Substitutions in a minibinder for phosphoribosyl-AMP cyclohydrolase

The starting design is a 76-residue minibinder that lays two helices against a largely helical surface of a bacterial phosphoribosyl-AMP cyclohydrolase. All structures and binding changes described here are computed predictions, not observations.

Target: MTHPRTLAAATVIAFAASSGTVFAADQSGLTLEQITAAQTAWGEGIVNIGQIHTDGGDYRAAATDHINTFYAYEEGEVLFKPTLAAEDQFRGSFDEALSYFVGGDIAEDGGFAIAPYTNVRWENEGTIISGDTAMAMGNYFFTTTDGSEVKVEYTFGYELMENGEPKIVLHHSSLPYSPS

Starting design: RNREEIRRDFRIFFKTFSRYFRRFINSLREIFEKKGSGEISEAEFEEDLRVTFLVFSLLLTFFARQFRRILERALQ

This is the structural model for those sequences.
Amino acid sequence: MTHPRTLAAATVIAFAASSGTVFAADQSGLTLEQITAAQTAWGEGIVNIGQIHTDGGDYRAAATDHINTFYAYEEGEVLFKPTLAAEDQFRGSFDEALSYFVGGDIAEDGGFAIAPYTNVRWENEGTIISGDTAMAMGNYFFTTTDGSEVKVEYTFGYELMENGEPKIVLHHSSLPYSPS
Amino acid sequence: RNREEIRRDFRIFFKTFSRYFRRFINSLREIFEKKGSGEISEAEFEEDLRVTFLVFSLLLTFFARQFRRILERALQ
């Protein structure tokens, strides 16, 4: 007899996959709900990469899956300027993004996602949707292991892919202005 | 040799998935509690549910890729 938690997890995976397919099939353009869900899921993905790293797992494979799930590097161009990139500021290729997320060939990269963070909280300022494209701006707050939050500004550009998935085509992220 | 790594990778996968699944269930619980207390309208309730299931669907893609990768290594 299977353990109850294992059976429940397997059942939910199968049901959710079916439900997700139905949701995707009924849309004809980007929706605010898709954008909100993409942001929330992106934040959960960051937390998951960090936990996998802490636990000694394959965090590079997790980051690869995260980037391919949420960013459109496989489909076309992505404009990415992440917060902590000072020298190689723009990460226009998959490998440059991966280096930012988990460290790699770019020397300045300490691995944003393996800091790690334990939560991402969102305060959206605004979202503009035009058919299959959208722009969203606001704050996200990254919770560190000591429980404190780091306030960051985001701008995301989204595009609805041919397969119905909303993906990031523009990501600019910065710290709020801090007068020294 | 890789047997211990495979076993560890499955353990990490189920730990990570269980943590997210718990967060998903808690989100559903919170949505139903807010509806029952009148804190949110029927329209807000339906929207919050749709968003919650969209989030779950997106993350299942991530978890499915992880599981498949570990399983493929285990079968090599």
């Amino acid at each position: 007899m299977t353990h109850p938690r294992t059976l429940a997890a397997a059942t939910v995976i199968a049901f959710a996959a079916s439900s997700g397919t139905v949701f995707a099939a009924d849309q004809s353009g980007l929706t605010l709900e898709q954008i909100t869900a993409a942001q929330t899921a992106w934040g959960e993905g960051i937390v998951n990469i960090g936990q996998i790293h802490t636990d000694g797992g394959d965090y590079r494979a997790a980051a690869t899956d995260h980037i391919n799930t949420f960013y459109a590097y496989e489909e076309g161009e992505v404009l990415f300027k992440p917060t902590l990139a000072a020298e190689d500021q723009f990460r226009g290729s998959f490998d440059e993004a991966l280096s930012y997320f988990v460290g790699g060939d770019i020397a300045e990269d300490g691995g944003f996602a393996i800091a790690p963070y334990t939560n991402v909280r969102w305060e959206n300022e605004g979202t503009i949707i035009s058919g299959d494209t959208a722009m969203a701006m606001g704050n996200y707050f990254f919770t560190t292991t000591d429980g404190s939050e780091v306030k960051v500004e985001y701008t995301f550009g989204y595009e609805l892919m041919e397969n119905g998935e909303p993906k990031i085509v523009l990501h600019h992220s910065s710290l709020p202005y801090s007068p020294s | 040799r890789n047997r211990e790594e495979i076993r560890r990778d499955f353990r990490i996968f189920f730990k990570t998935f269980s943590r997210y699944f718990r967060r998903f269930i808690n989100s559903l619980r919170e949505i139903f509690e807010k509806k029952g207390s009148g804190e949110i309208s029927e329209a807000e309730f339906e929207e919050d549910l749709r968003v919650t299931f969209l989030v779950f669907s997106l993350l299942l893609t991530f978890f499915a890729r992880q599981f498949r990768r570990i399983l493929e290594r285990a079968l090599q």

Binder helix 2 packs V51, L54, V55, L58 and L59 around target A37 and A41, flanked by salt bridges to target E33 and D65. Helix 1 adds salt bridges to target E44 and D55. Below, residues belong to the binder unless marked as the target's, and the parent sequence is the best design so far.

Design 1. Y20M and R23K replace a tyrosine resting on target E44 and an arginine that pairs with that glutamate and hydrogen-bonds to target N119. The predicted effect is positive, and this becomes the parent sequence. K23 keeps the salt bridge and packs against the glutamate, while M20 has no stable partner. New helix 2 contacts with target A38, N68 and T69 suggest better overall seating.

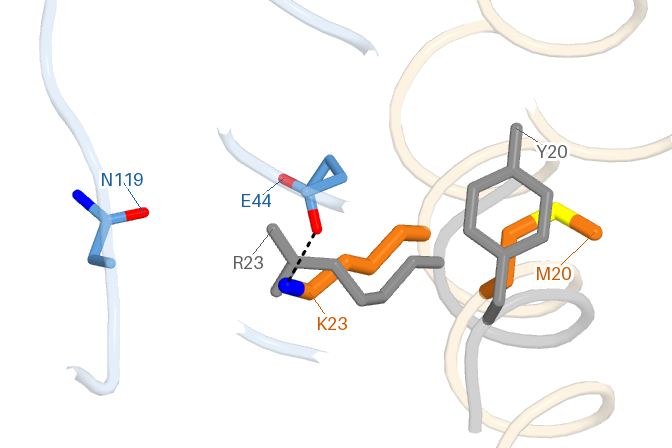
R23K and Y20M near target E44 and N119, with old side chains gray, new ones orange and target residues blue. The close-ups each come from a single predicted structure, whose polar contacts are dashed; the text goes by what most predictions agree on, which may be fewer bonds.

Design 2. R8V, A64Y and Q66K alter, respectively, a hydrogen bond to the target G56 backbone, a glancing contact with target I13, and packing against target A62 and D65. A large predicted loss follows. Y64 rests on target I13, but V8 disengages and K66 only grazes target I52 and D58. The lost contacts probably outweigh the added one.

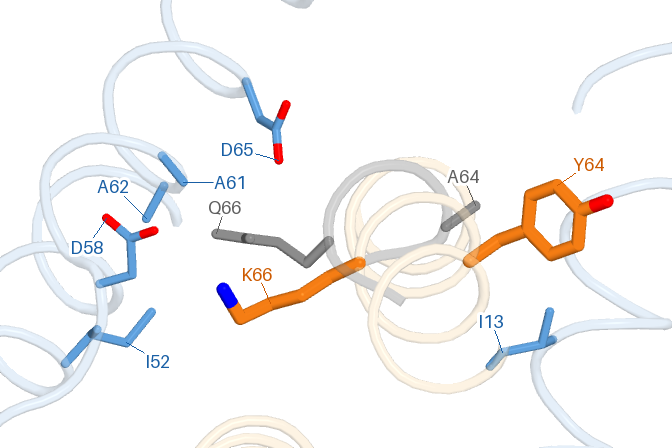
Q66K and A64Y with target I13, I52, D58, A62 and D65.

Design 3. I12E and T16G change residues lying against target I52 and D55, and target N48, respectively. Predicted binding is about the same. E12 keeps its neighbors but brings like charges together. The binder shifts and gains contacts with target V12 and A16, which may compensate.

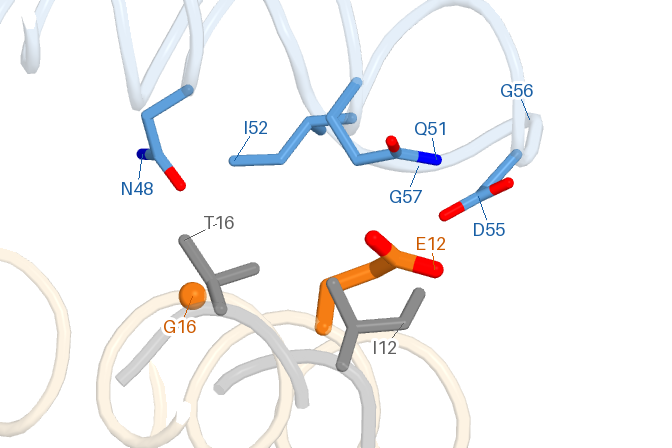
I12E and T16G beside target N48, I52 and D55.

Design 4. L59A shortens a leucine touching target A41 and E44, while R69H replaces an arginine that lies on target A61 and pairs with target D65. The design matches the parent sequence in silico. A59 loses contact, but H69 hydrogen-bonds to the aspartate and L58 reaches target F70, perhaps offsetting the losses.

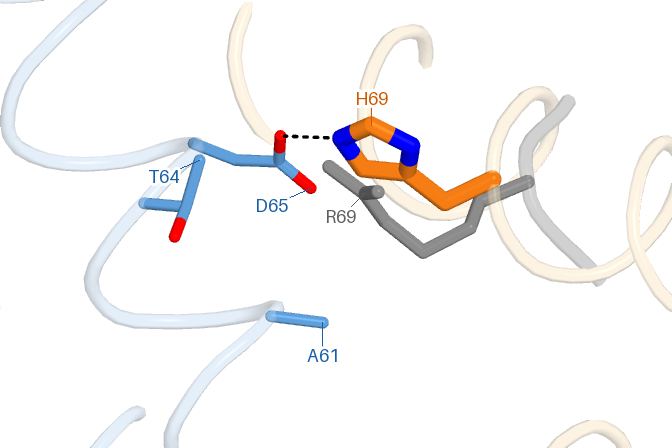
R69H near target A61, T64 and D65.

Design 5. S57A and A64L change residues that just brush target G20 and I13. The predicted effect is neutral. A57 meets target F23 and L64 finds no lasting contact, suggesting that neither original side chain contributes much.

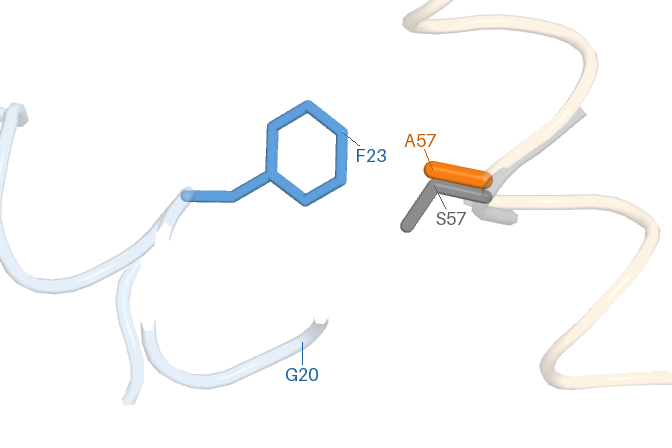
S57A with target G20 and F23.

Design 6. V55F and L59T replace residues that together cover target A37, T40, A41 and E44. This is expected to be a weaker binder. F55 reaches target E44 instead of A37, T59 retains only target A41, and R19 changes partners. These contacts do not clearly explain the loss.

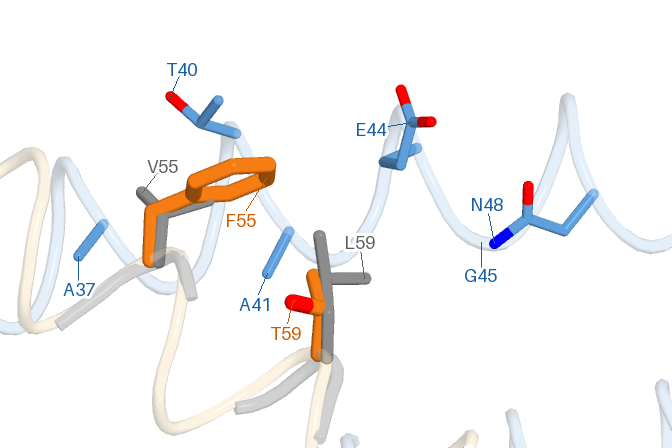
V55F and L59T over target A37, T40, A41 and E44.

Design 7. K15V replaces a lysine paired with target D55, while F63M and A64K alter marginal contacts with target N48 and I13. The model finds little difference. The binder shifts and none of the new residues engages steadily, so this salt bridge appears dispensable.

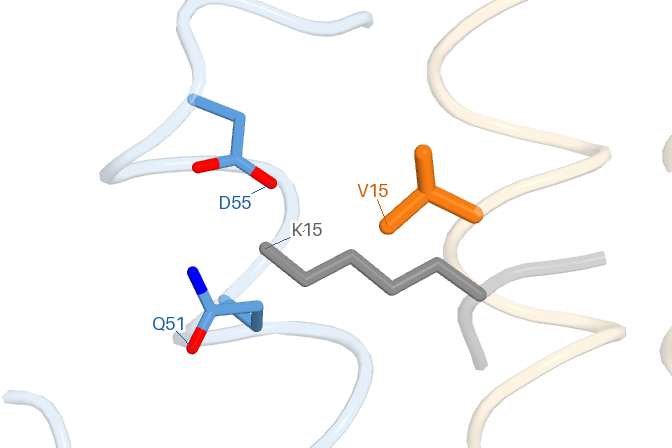
K15V near target Q51 and D55.

Design 8. I12Q changes the isoleucine against target I52 and D55, and Q66K the glutamine against target A62 and D65. The design is far less likely to bind, by the model. Q12 adds a hydrogen bond to target D55, but K66 makes only faint contact, and T61, R65 and R69 lose packing. Q66K, shared with design 2, is the likelier cause and may unseat this end of helix 2.

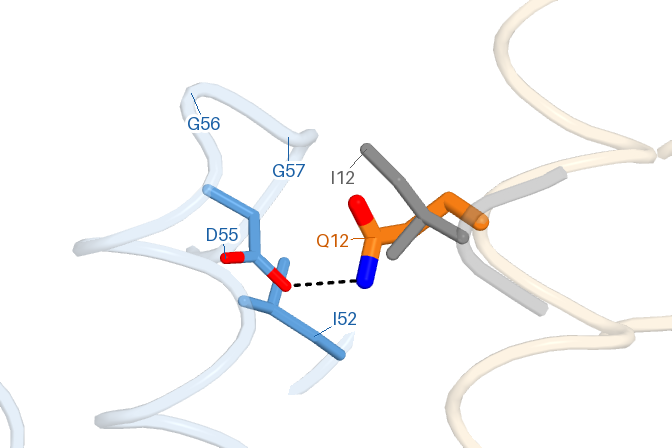
I12Q beside target I52 and D55.

Design 9. L58T replaces a leucine on target A37, A38 and A41, and L60Y one on target A16. Neither gain nor loss is predicted. In a shifted pose, T58 touches target A41 and F70, while Y60 disengages. New helix 1 contacts with target Q51 may balance losses along helix 2.

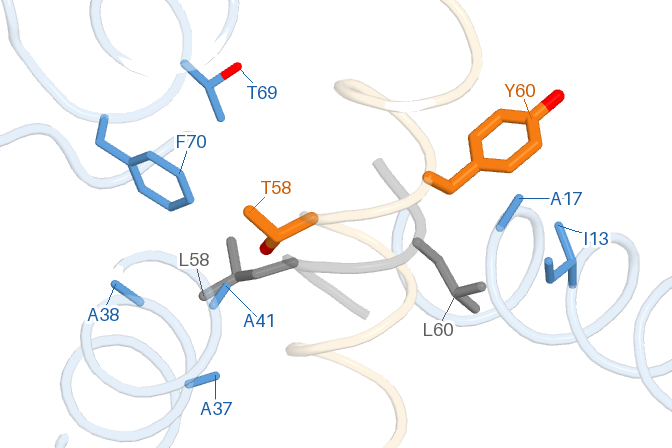
L58T and L60Y with target I13, A37, A38, A41 and F70.

Design 10. V55A trims the valine on target A37, T40 and A41, and Q66M replaces the glutamine on target A62 and D65. Computed binding holds level. A55 keeps target A37 and T40, and M66 settles against target I52. An uncharged side chain that still packs may suit position 66 better than lysine does.

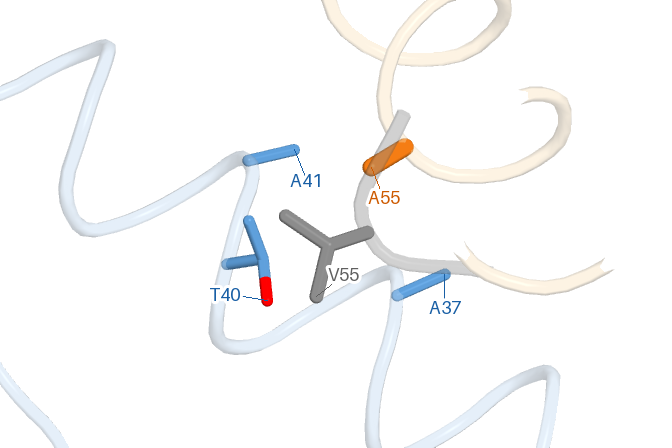
V55A over target A37, T40 and A41.

Design 11. T16Y, L54G and F62Y replace a threonine on target N48, a leucine on target E33, Q34 and A37, and a phenylalanine on target A62, D65 and H66. The result is a predicted gain, and all three substitutions enter the parent sequence. Y16 packs against target Q51 and D55, hydrogen-bonding to the latter. Y62 spans target G45, N48, D65, H66 and T69, hydrogen-bonding to the asparagine, while G54 makes little contact. Tyrosine plausibly suits these polar patches by combining a broad ring with a hydroxyl.

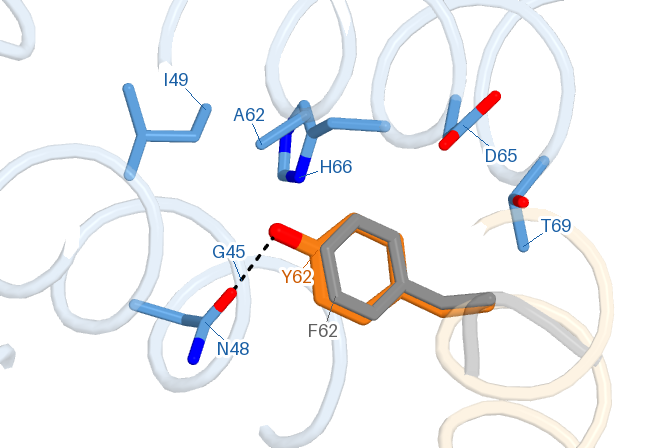
F62Y among target G45, N48, D65, H66 and T69.

Design 12. F53Y, F63I and F67D replace phenylalanines resting on target F23, N48 and I13, respectively. The design greatly underperforms in silico. Y53 keeps its partner, I63 disengages, and D67 merely skims target A10 and I13. A carboxylate beside this nonpolar patch is probably costly, though its effect is not isolated.

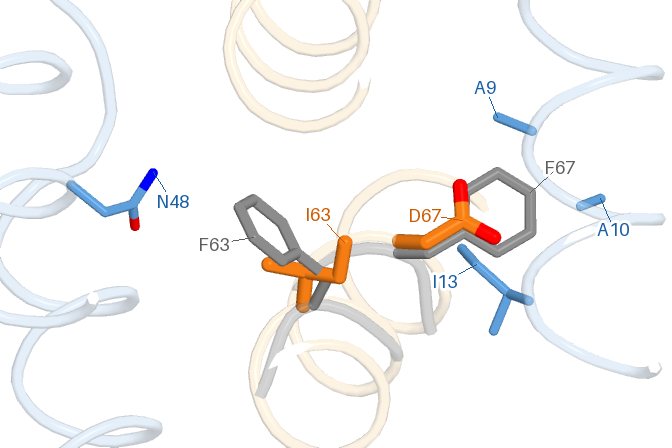
F67D and F63I with target A10, I13 and N48.

Design 13. R50P and R69H replace arginines paired with target E33 and D65, and F63K the ring against target N48. Predicted binding scarcely moves. P50 still touches target E33, while K63 and H69 hydrogen-bond to target N48 and D65. A new salt bridge from R73 to target D58 may help compensate.

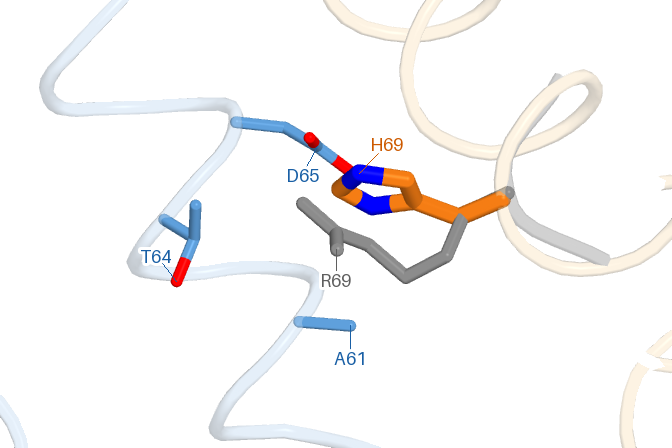
R69H near target A61, T64 and D65, with the old binder laid onto the new pose.

Design 14. V55I enlarges the valine on target A37, T40 and A41. R65I replaces an arginine that lies along target D65 and N68 and hydrogen-bonds to target T69. The predicted effect is strongly negative. I55 loses target A41, I65 retains only target D65, and the binder shifts. Isoleucine cannot reproduce arginine's reach or hydrogen bonding, a likely contributor.

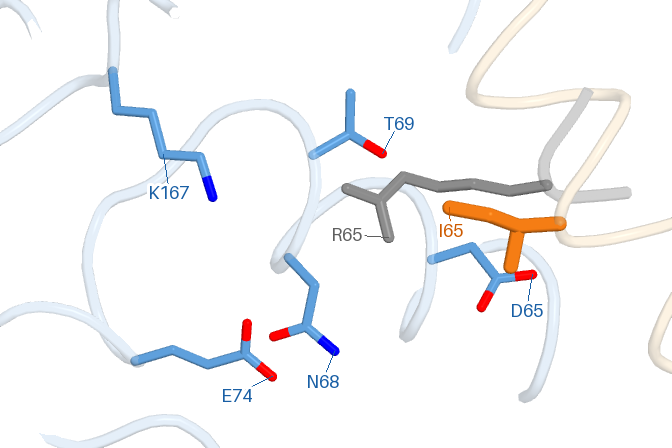
R65I among target D65, N68, T69 and K167.

Design 15. Y62T replaces the broadly packed tyrosine bonded to target N48, and R69H the arginine paired with target D65. A weaker binder is expected. Both new residues only graze the target. Since designs 4 and 13 tolerate R69H, losing the ring is the more probable cause.

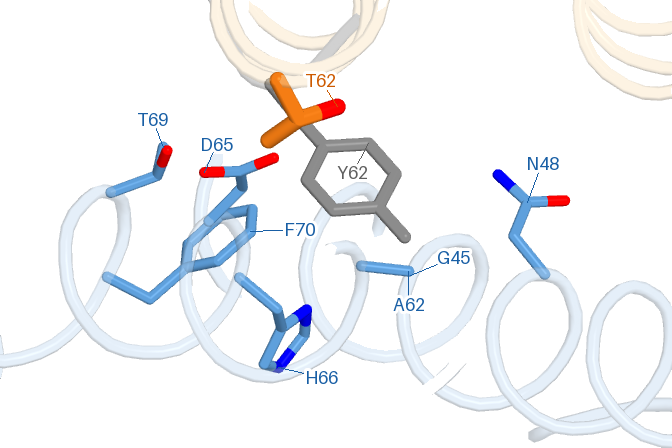
Y62T with target N48, D65, H66, T69 and F70.

Design 16. E47S, V55W and T61Q change a glutamate near target E33, the valine on target A37, T40 and A41, and a threonine on target T69. The design is on a par with the parent sequence, by the model. S47 and Q61 hydrogen-bond to target E33 and E165. W55 keeps the valine's partners, so bulk alone at this position seems unlikely to explain designs 6 and 14.

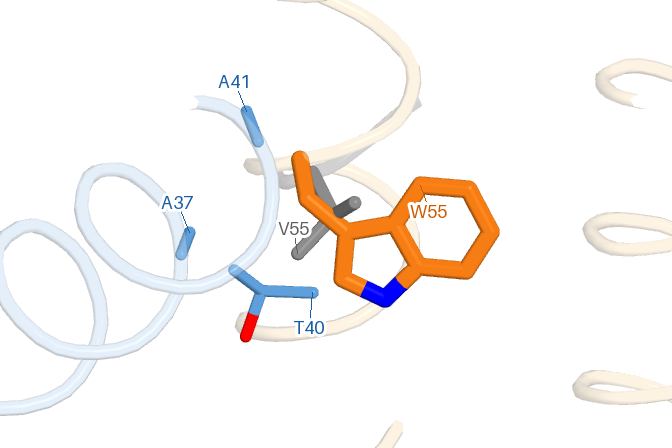
V55W over target A37, T40 and A41.

Design 17. D9Q changes an aspartate loosely touching target G57 and D58, and Y16T reverts the tyrosine on target Q51 and D55. The outcome is a predicted loss. Q9 has no stable partner, and T16 makes only light contact, without the hydrogen bond to target D55. This suggests that tyrosine's reach matters here.

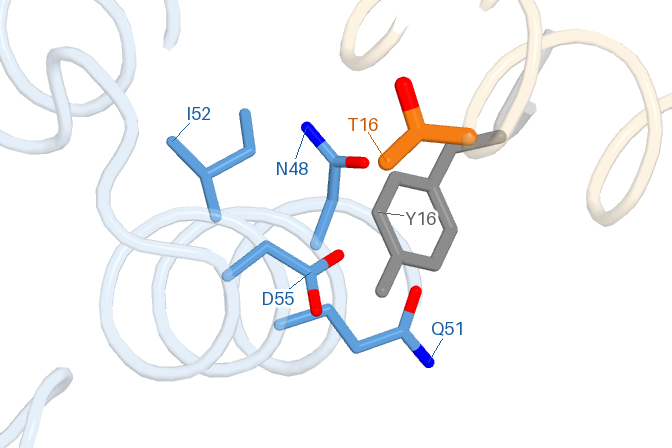
Y16T beside target N48, Q51, I52 and D55.

The best overall is design 11, which carries T16Y, Y20M, R23K, L54G and F62Y and is expected to be a much stronger binder than the starting design.

Final sequence: RNREEIRRDFRIFFKYFSRMFRKFINSLREIFEKKGSGEISEAEFEEDLRVTFGVFSLLLTYFARQFRRILERALQ

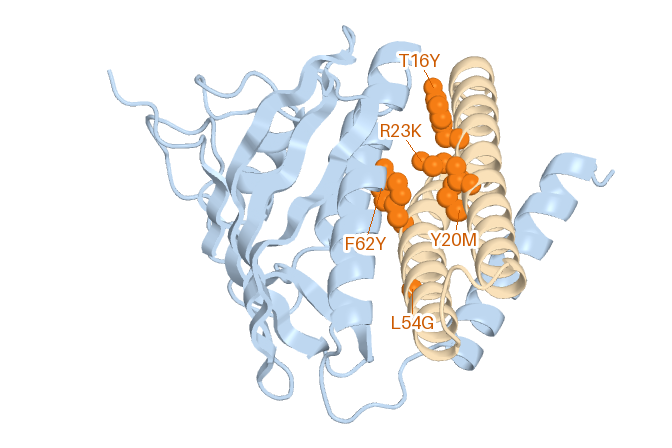
The final complex, with the target pale blue, the binder pale orange and side chains that differ from the start as orange spheres.

For this target, the predictions favor a nonpolar stretch of helix 2 over target A37 and A41, together with side chains that both pack and hydrogen-bond on the neighboring polar surface. The best-supported choices are tyrosine at binder position 16 for target Q51 and D55, tyrosine at 62 for target N48 and its surroundings, and arginine at 65 for target D65, N68 and T69. They also favor uncharged glutamine or methionine at 66 and phenylalanine at 67, against target I13. Position 55 accepts varied sizes, and the salt bridges from K15, R50 and R69 appear replaceable. The substitutions to avoid are Q66K, F67D, R65I, the V55F and L59T pair, and threonine in place of either tyrosine, although each judgment is inferred from designs with several changes.